# Side-chain replacements in a minibinder against a metal-binding protein

The target was a metal-binding protein from Pseudomonadota.

Target sequence: MSRQWTLLGADGQPFLSDRPGSLGGHRRSHIYGRLDCPVALRLIAKGHDLRRNRVFFLDEVSACAAGYRPCARCLPEAYKRWKADLGDMD

Starting minibinder sequence: MSDEEILERFLKAIDENLDDNYEFFKEMGKNLSKREFRRMMRKQARKAFKEPELRDIIREIIENPDDFGLLLFLDVLVLAVAKEVDRLNQ

Backbone model:
């Protein structure tokens, strides 16, 4: 039986994927970031539970379509593009 | 920045995110006033700041304020408050 991962799709709903997620998200703030975010890794290493609000996306297209915005620190170029697009809508 | 300045800014960040974090806290079925929740959140933050490894994480978060990591750390503090409430109700 092949391994599957639960990810969020572009509609913000969970689905089973044959591929692991490439990005992590925070479901309450609608912010996504790199899986290797140093804060996340260090908190997990100390045994802290991040699972309550942590979600995963296949790619940035899925995350953006689901209404998430990129983290300014770990994804600065994506954040710059997102912020520029937001100002366009004003 | 000094440790005192970092802690002050972290406590301010807790206050700035209090409404969202209180909503997360209430999802867990806990019954505590927002005023008491704020007090316990700030107490948990001070406790975390006394531990060198957690203090270093807080410093990194404060020096990069758009950090996805802030929200993840705050989730950890909310869970710590929920756990402390359970302990006090036994």
């Amino acid at each position: 039986m092949s391994r599957q991962w639960t990810l969020l799709g572009a509609d913000g709903q969970p689905f089973l994927s044959d591929r692991p997620g490439s990005l992590g998200g925070h479901r309450r703030s609608h912010i996504y970031g790199r899986l290797d975010c140093p804060v996340a890794l260090r908190l997990i290493a100390k045994g802290h539970d991040l699972r309550r609000n942590r979600v995963f996306f296949l790619d940035e297209v899925s995350a953006c379509a689901a209404g998430y915005r990129p983290c300014a620190r770990c994804l600065p170029e994506a954040y710059k593009r997102w912020k520029a697009d937001l100002g366009d809508m004003d | 920045m000094s440790d005192e300045e970092i802690l002050e800014r972290f406590l301010k960040a807790i206050d700035e995110n209090l409404d969202d974090n209180y909503e997360f806290f209430k999802e867990m079925g806990k019954n505590l006033s927002k005023r008491e929740f704020r007090r316990m959140m700030r107490k948990q933050a001070r406790k975390a700041f006394k531990e060198p490894e957690l203090r270093d994480i807080i410093r990194e978060i404060i020096e990069n304020p758009d950090d996805f990591g802030l929200l993840l750390f705050l989730d950890v503090l909310v869970l710590a408050v929920a756990k402390e409430v359970d302990r006090l109700n036994q």

None of these binders was made or assayed; every structure and binding effect is a computed prediction.

## D66S+D75H

The binder's Asp66, in a loop, grazed target Cys71 and Arg73. Its Asp75, on helix 4, hydrogen-bonded to target His26 and Asn53 and formed a salt bridge with Arg28. The double mutant was predicted to bind much more weakly than the starting design, which remained the baseline, the best design so far. No reliable pose emerged. Losing two carboxylates beside an arginine-rich surface was probably costly, but their shares could not be separated.

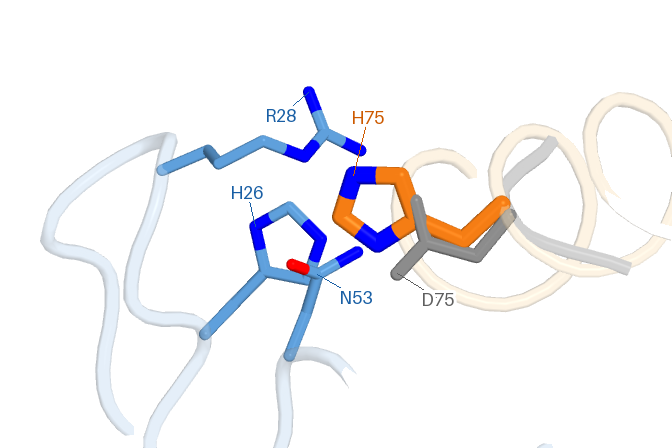
D75H laid onto the baseline's pose, with the old side chain gray, the new one orange, and target His26, Arg28 and Asn53 blue. In every panel, a dashed line is a polar contact in that particular model; the description keeps to bonds found in a majority of the models.

## D67G

Asp67, on binder helix 4, made only slight contact with target Cys71. Replacing it with glycine was expected to reduce affinity. Gly67 brushed target Cys71 and Arg73, and binder Asp66 gained a backbone hydrogen bond to target Arg69. Glycine's flexibility may have loosened the helix enough to outweigh that bond.

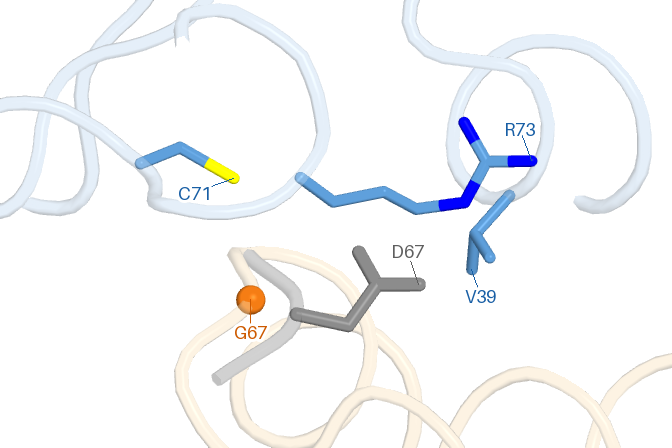
D67G with target Val39, Cys71 and Arg73.

## F73H

Binder Phe73, also on helix 4, rested against target Leu43. The histidine mutant came out behind in the prediction. Its ring still met Leu43, but a smaller, more polar ring is probably a poorer partner for leucine.

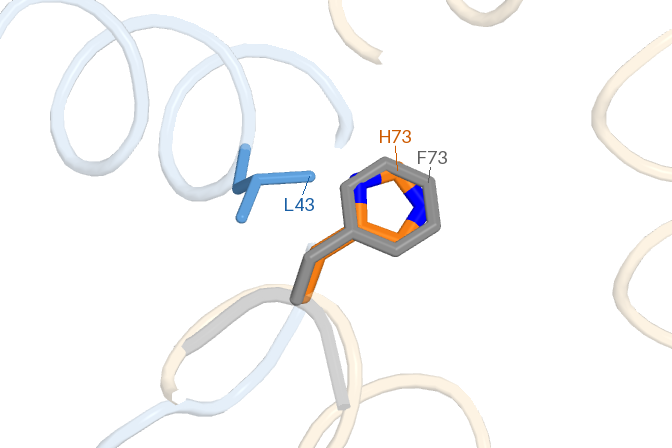
F73H beside target Leu43.

## G69L+L72M

On binder helix 4, Gly69 just reached target Val39, and Leu72 lay against target Ala40. Together, these replacements were expected to hurt, and the mutant could not be placed with confidence. Leucine may have crowded a space that suited glycine, though methionine could also have contributed.

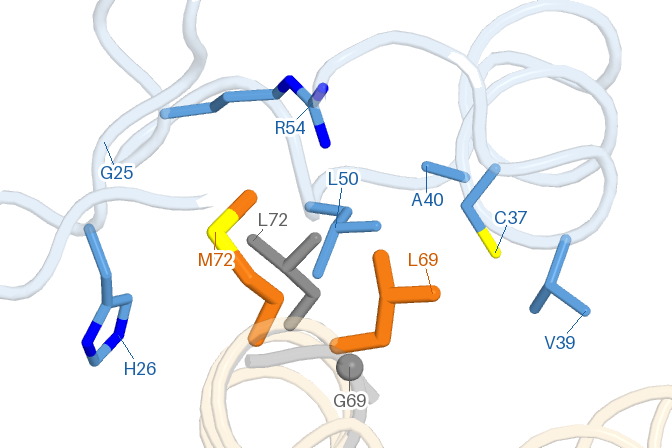
G69L+L72M with target Gly25, His26, Cys37, Val39, Ala40, Leu50 and Arg54.

## F68W

Phe68, on binder helix 4, nestled among target Gly25, His26, Ile31, Gly33, Cys37 and Cys71. With tryptophan there, the design was predicted to bind more weakly. Its pose was uncertain, but the larger double ring plausibly overfilled a pocket that fitted phenylalanine.

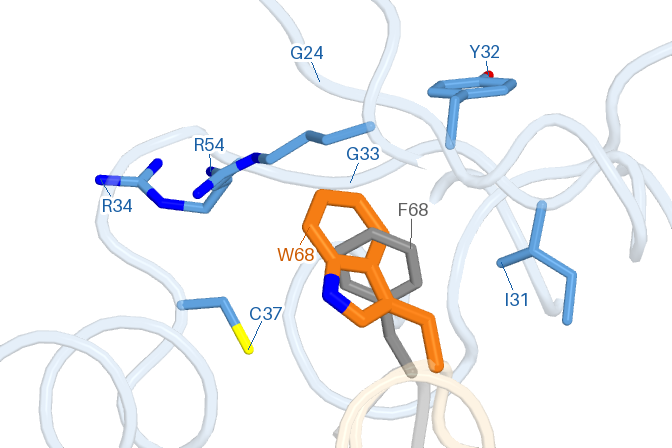
F68W among target Gly24, Ile31, Tyr32, Gly33, Arg34, Cys37 and Arg54.

## N64E

The binder's loop residue Asn64 leaned on target Arg73. Glutamate left predicted affinity essentially unchanged and was not kept. Glu64 only skimmed Arg73 and formed no salt bridge, which suggests that an opposite charge nearby is worth little without the geometry to pair.

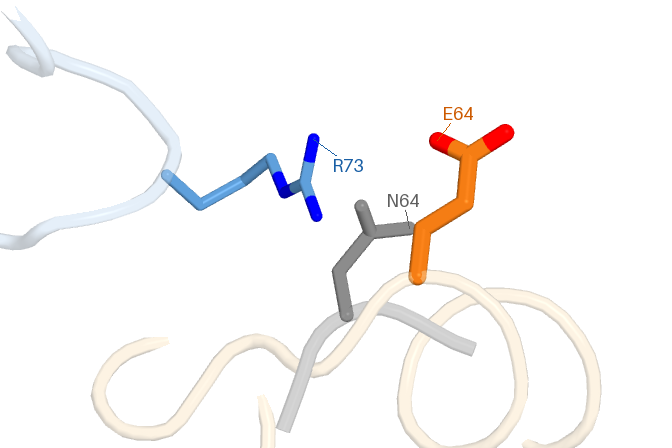
N64E beside target Arg73.

## I61F

Ile61, on binder helix 3, made a hydrophobic contact with target Val39. The prediction put the phenylalanine mutant behind the baseline. Phe61 hardly reached Val39, and binder Asn64 lost its contact with target Arg73. The flat ring probably fitted less well than the branched chain and disturbed the neighboring loop.

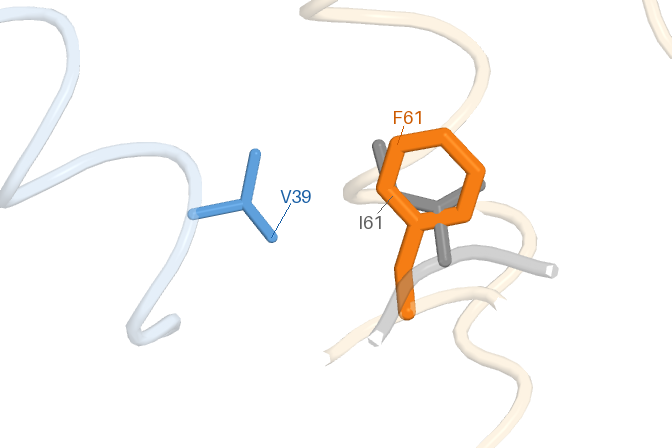
I61F beside target Val39.

## N64T+D67E

This mutant changed binder Asn64, which lay against target Arg73, and binder Asp67, which grazed target Cys71. It came out level in the prediction, so the baseline stood. Thr64 kept the Arg73 contact, while the longer Glu67 reached target Ile31 and formed a salt bridge with Arg69. The cost of ordering and desolvating that side chain may have offset the new contacts.

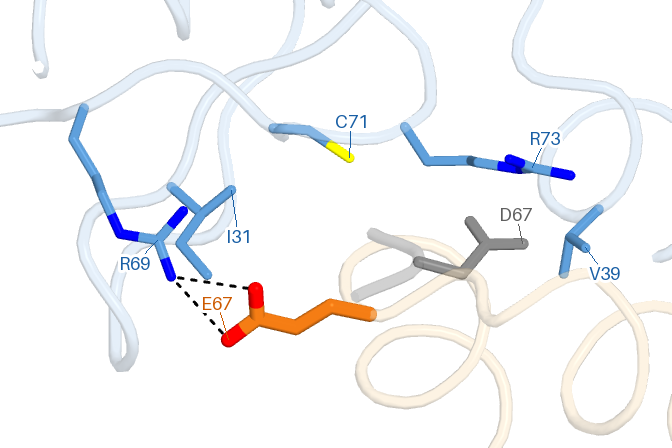
D67E with target Ile31, Val39, Arg69, Cys71 and Arg73.

## E60V+D75H

Glu60, on binder helix 3, formed a salt bridge with target Arg73, while binder Asp75 engaged target His26, Arg28 and Asn53. Replacing both was expected to reduce affinity sharply, and no trustworthy pose resulted. Both mutants containing D75H had fared badly, which pointed to Asp75's polar network, although each carried a second replacement.

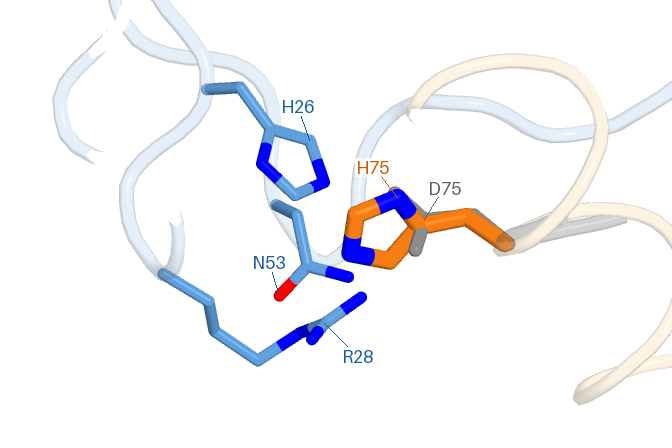
D75H overlaid on the baseline's pose, with target His26, Arg28 and Asn53.

## M28F

Met28, on binder helix 1, lay along target Arg52. The phenylalanine mutant was predicted to bind about as tightly as the baseline and was set aside. Phe28 kept the contact, so either nonpolar side chain seemed adequate. Elsewhere, binder Asp20 traded its salt bridge with target Arg28 for a backbone hydrogen bond, and binder Asp67 met target Arg69.

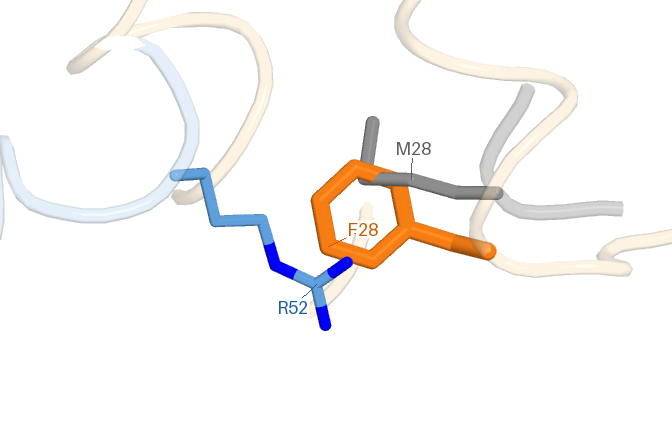
M28F beside target Arg52.

## I57E

Ile57, on binder helix 3, sat against target Val39 and Arg42. Glutamate here was expected to hurt badly, and it gave no dependable pose. Despite the nearby arginine, the position probably needed nonpolar surface to cover Val39.

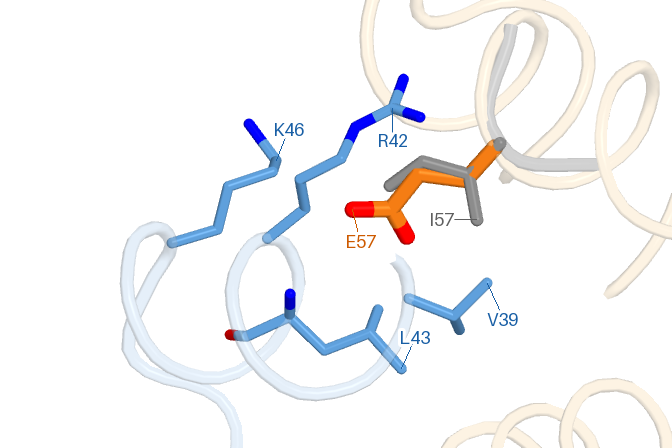
I57E laid onto the baseline's pose, with target Val39, Arg42, Leu43 and Lys46.

## L71S

Leu71, on binder helix 4, contacted target His26. The serine mutant was predicted to bind more tightly and became the baseline. Ser71 still touched His26. A small hydroxyl side chain may have suited this polar part of the target better than a bulky hydrocarbon.

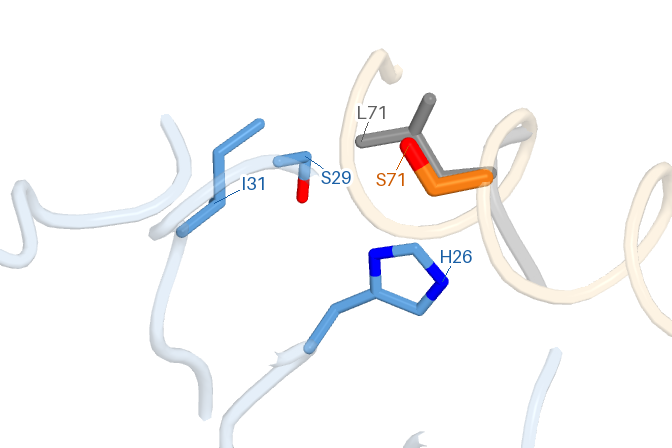
L71S with target His26, Ser29 and Ile31.

## D56E

Asp56, on binder helix 3, made a glancing contact with target Arg42. Lengthening it to glutamate was expected to enhance affinity, and D56E joined L71S in the baseline. Glu56 had no persistent target partner, so contacts did not explain the gain. Glutamate's greater preference for helices is one possibility.

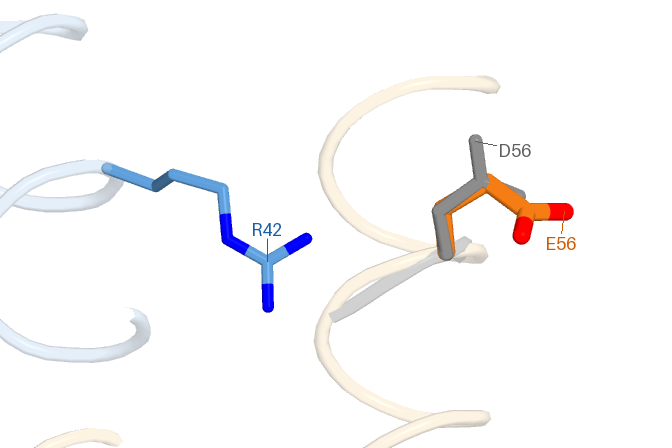
D56E with target Arg42.

## F73Q+L79Y

On binder helix 4, Phe73 covered target Leu43 and Leu79 rested on target Arg52. This pair came out behind in the prediction. Tyr79 stayed on Arg52, but Gln73 scarcely met Leu43, and binder Glu53 no longer lay against target Lys46. Lost hydrophobic cover of Leu43 would agree with F73H, though the tyrosine may have shared the blame.

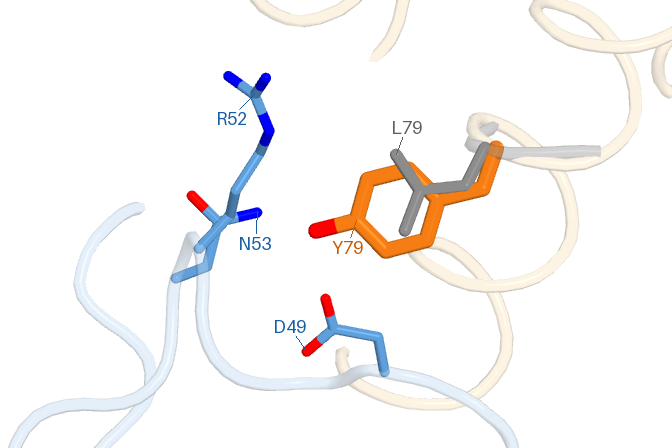
L79Y with target Asp49, Arg52 and Asn53.

## L32I

Leu32, in a binder loop, had no lasting contact with the target. Its isomer isoleucine was expected to reduce affinity. Ile32 likewise had no regular partner, while binder Glu60 lost its salt bridge with target Arg73. Branching closer to the backbone may have shifted the fold, but local contacts offered no explanation.

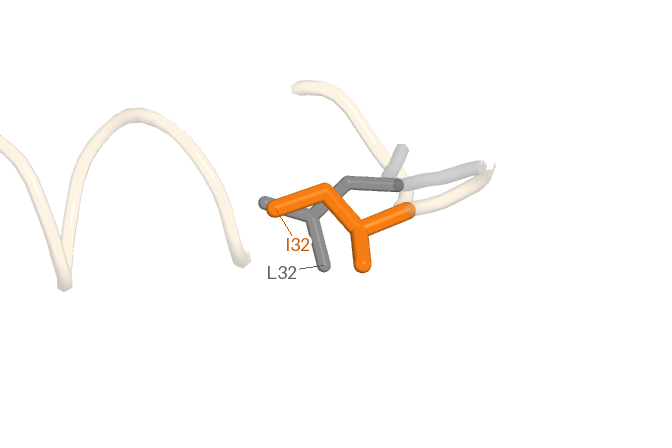
L32I, with no target residue near enough to draw.

## I57Q

Glutamine replaced binder Ile57, the helix 3 partner of target Val39 and Arg42. The mutant was predicted to bind far more weakly. Gln57 stayed against Arg42 and hydrogen-bonded to the Val39 backbone, but the packing with Val39 was gone, as was that between binder Glu53 and target Lys46. Since neutral glutamine fared badly as glutamate had, lost hydrophobic contact seemed a likelier cause than charge alone.

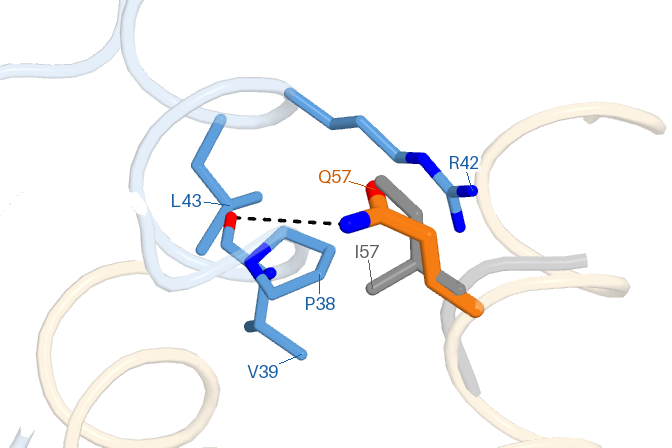
I57Q with target Pro38, Val39, Arg42 and Leu43.

## D66S

In this baseline, the binder's loop residue Asp66 lay against target Arg73. The serine mutant came out far behind in the prediction. Ser66 kept that contact, so the cause was not evident; the carboxylate may have attracted nearby arginines or stabilized the start of helix 4. The result also meant that the loss with D66S+D75H could not simply be assigned to D75H.

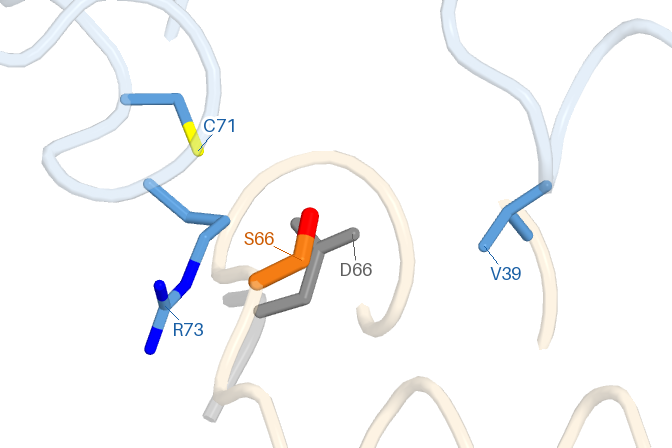
D66S with target Val39, Cys71 and Arg73.

## L79E

Leu79, on binder helix 4, leaned against target Arg52. Introducing glutamate was expected to hurt. Glu79 formed a salt bridge with Arg52, while the one between binder Glu60 and target Arg73 disappeared. Nonpolar contact along the arginine may have been worth more than pairing with its charge.

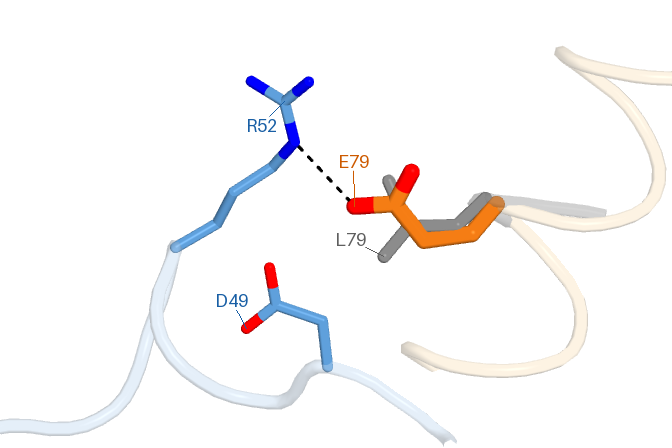
L79E with target Asp49 and Arg52.

## D20E+L72F

Asp20, on binder helix 1, held target Arg28 through packing, a salt bridge and a backbone hydrogen bond. Leu72, on binder helix 4, touched target Ala40. The mutant came out ahead in the prediction, and both replacements were kept.

Glu20 lay against target Arg28 and Ser29 and hydrogen-bonded to the Ser29 backbone. Phe72 reached target His26, Leu50 and Arg54. The ring may have filled space that leucine left open, and the new hydrogen bond may have helped, but neither replacement was tried alone. Binder Glu60 again lost its bridge to target Arg73, so that loss by itself was a doubtful explanation for earlier setbacks.

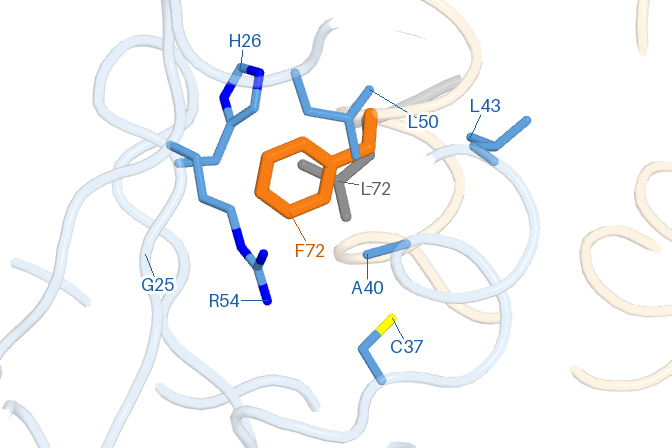
L72F among target Gly25, His26, Cys37, Ala40, Leu43, Leu50 and Arg54.

## The resulting design: D20E+D56E+L71S+L72F

The best design overall had this sequence: MSDEEILERFLKAIDENLDENYEFFKEMGKNLSKREFRRMMRKQARKAFKEPELREIIREIIENPDDFGLSFFLDVLVLAVAKEVDRLNQ

It was predicted to bind far more tightly than the starting design. In its confidently modelled interface, binder Ser71 hydrogen-bonded to target Ser29, supporting the idea that this position suited a small polar residue.

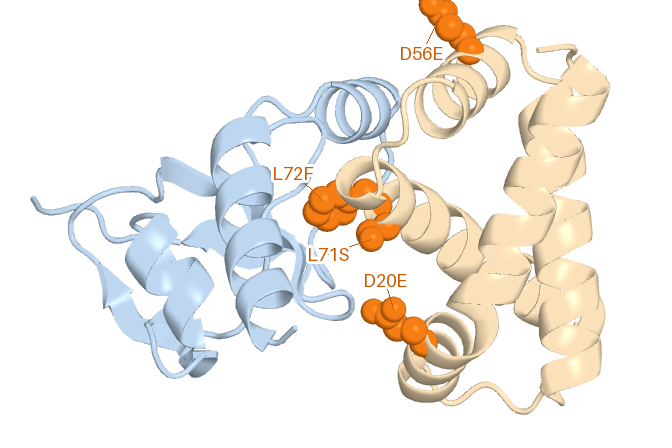
The final complex, with the target pale blue, the binder pale orange and the side chains of D20E+D56E+L71S+L72F as orange spheres.

## What this target wants from a binder

The predictions favored a hydrophobic center built on binder helices 3 and 4. Binder Phe68 filled the pocket around target Ile31 and Cys37, and binder Phe72 met target His26, Leu50 and Arg54. Binder Phe73 and Val76 covered target Leu43, while the branched Ile57 and Ile61 covered target Val39. Target Arg52 was flanked by the binder's nonpolar Phe24, Met28 and Leu79, with phenylalanine also tolerated at position 28.

Around that center, they favored acidic and small polar side chains. Binder Asp75 bonded to target His26 and Asn53, binder Glu20 and Ser71 bonded to target Ser29, and binder Asp66 sat beside target Arg73. Salt bridges linked binder Glu27 to target Arg27 and Arg28, and binder Glu53, Glu60 and Asp67 to target Lys46, Arg42 and Arg69, respectively. Glutamate was also preferred at binder position 56, without a direct partner.

The predictions argued most strongly against polar residues at binder position 57, serine at 66 and, less certainly, histidine at 75. They also disfavored bulkier rings at 61 and 68, polar residues at 73, glycine at 67, isoleucine at 32 and glutamate at 79. Although this surface is rich in arginine, keeping a fitted hydrophobic contact was favored over trading it for another negative charge.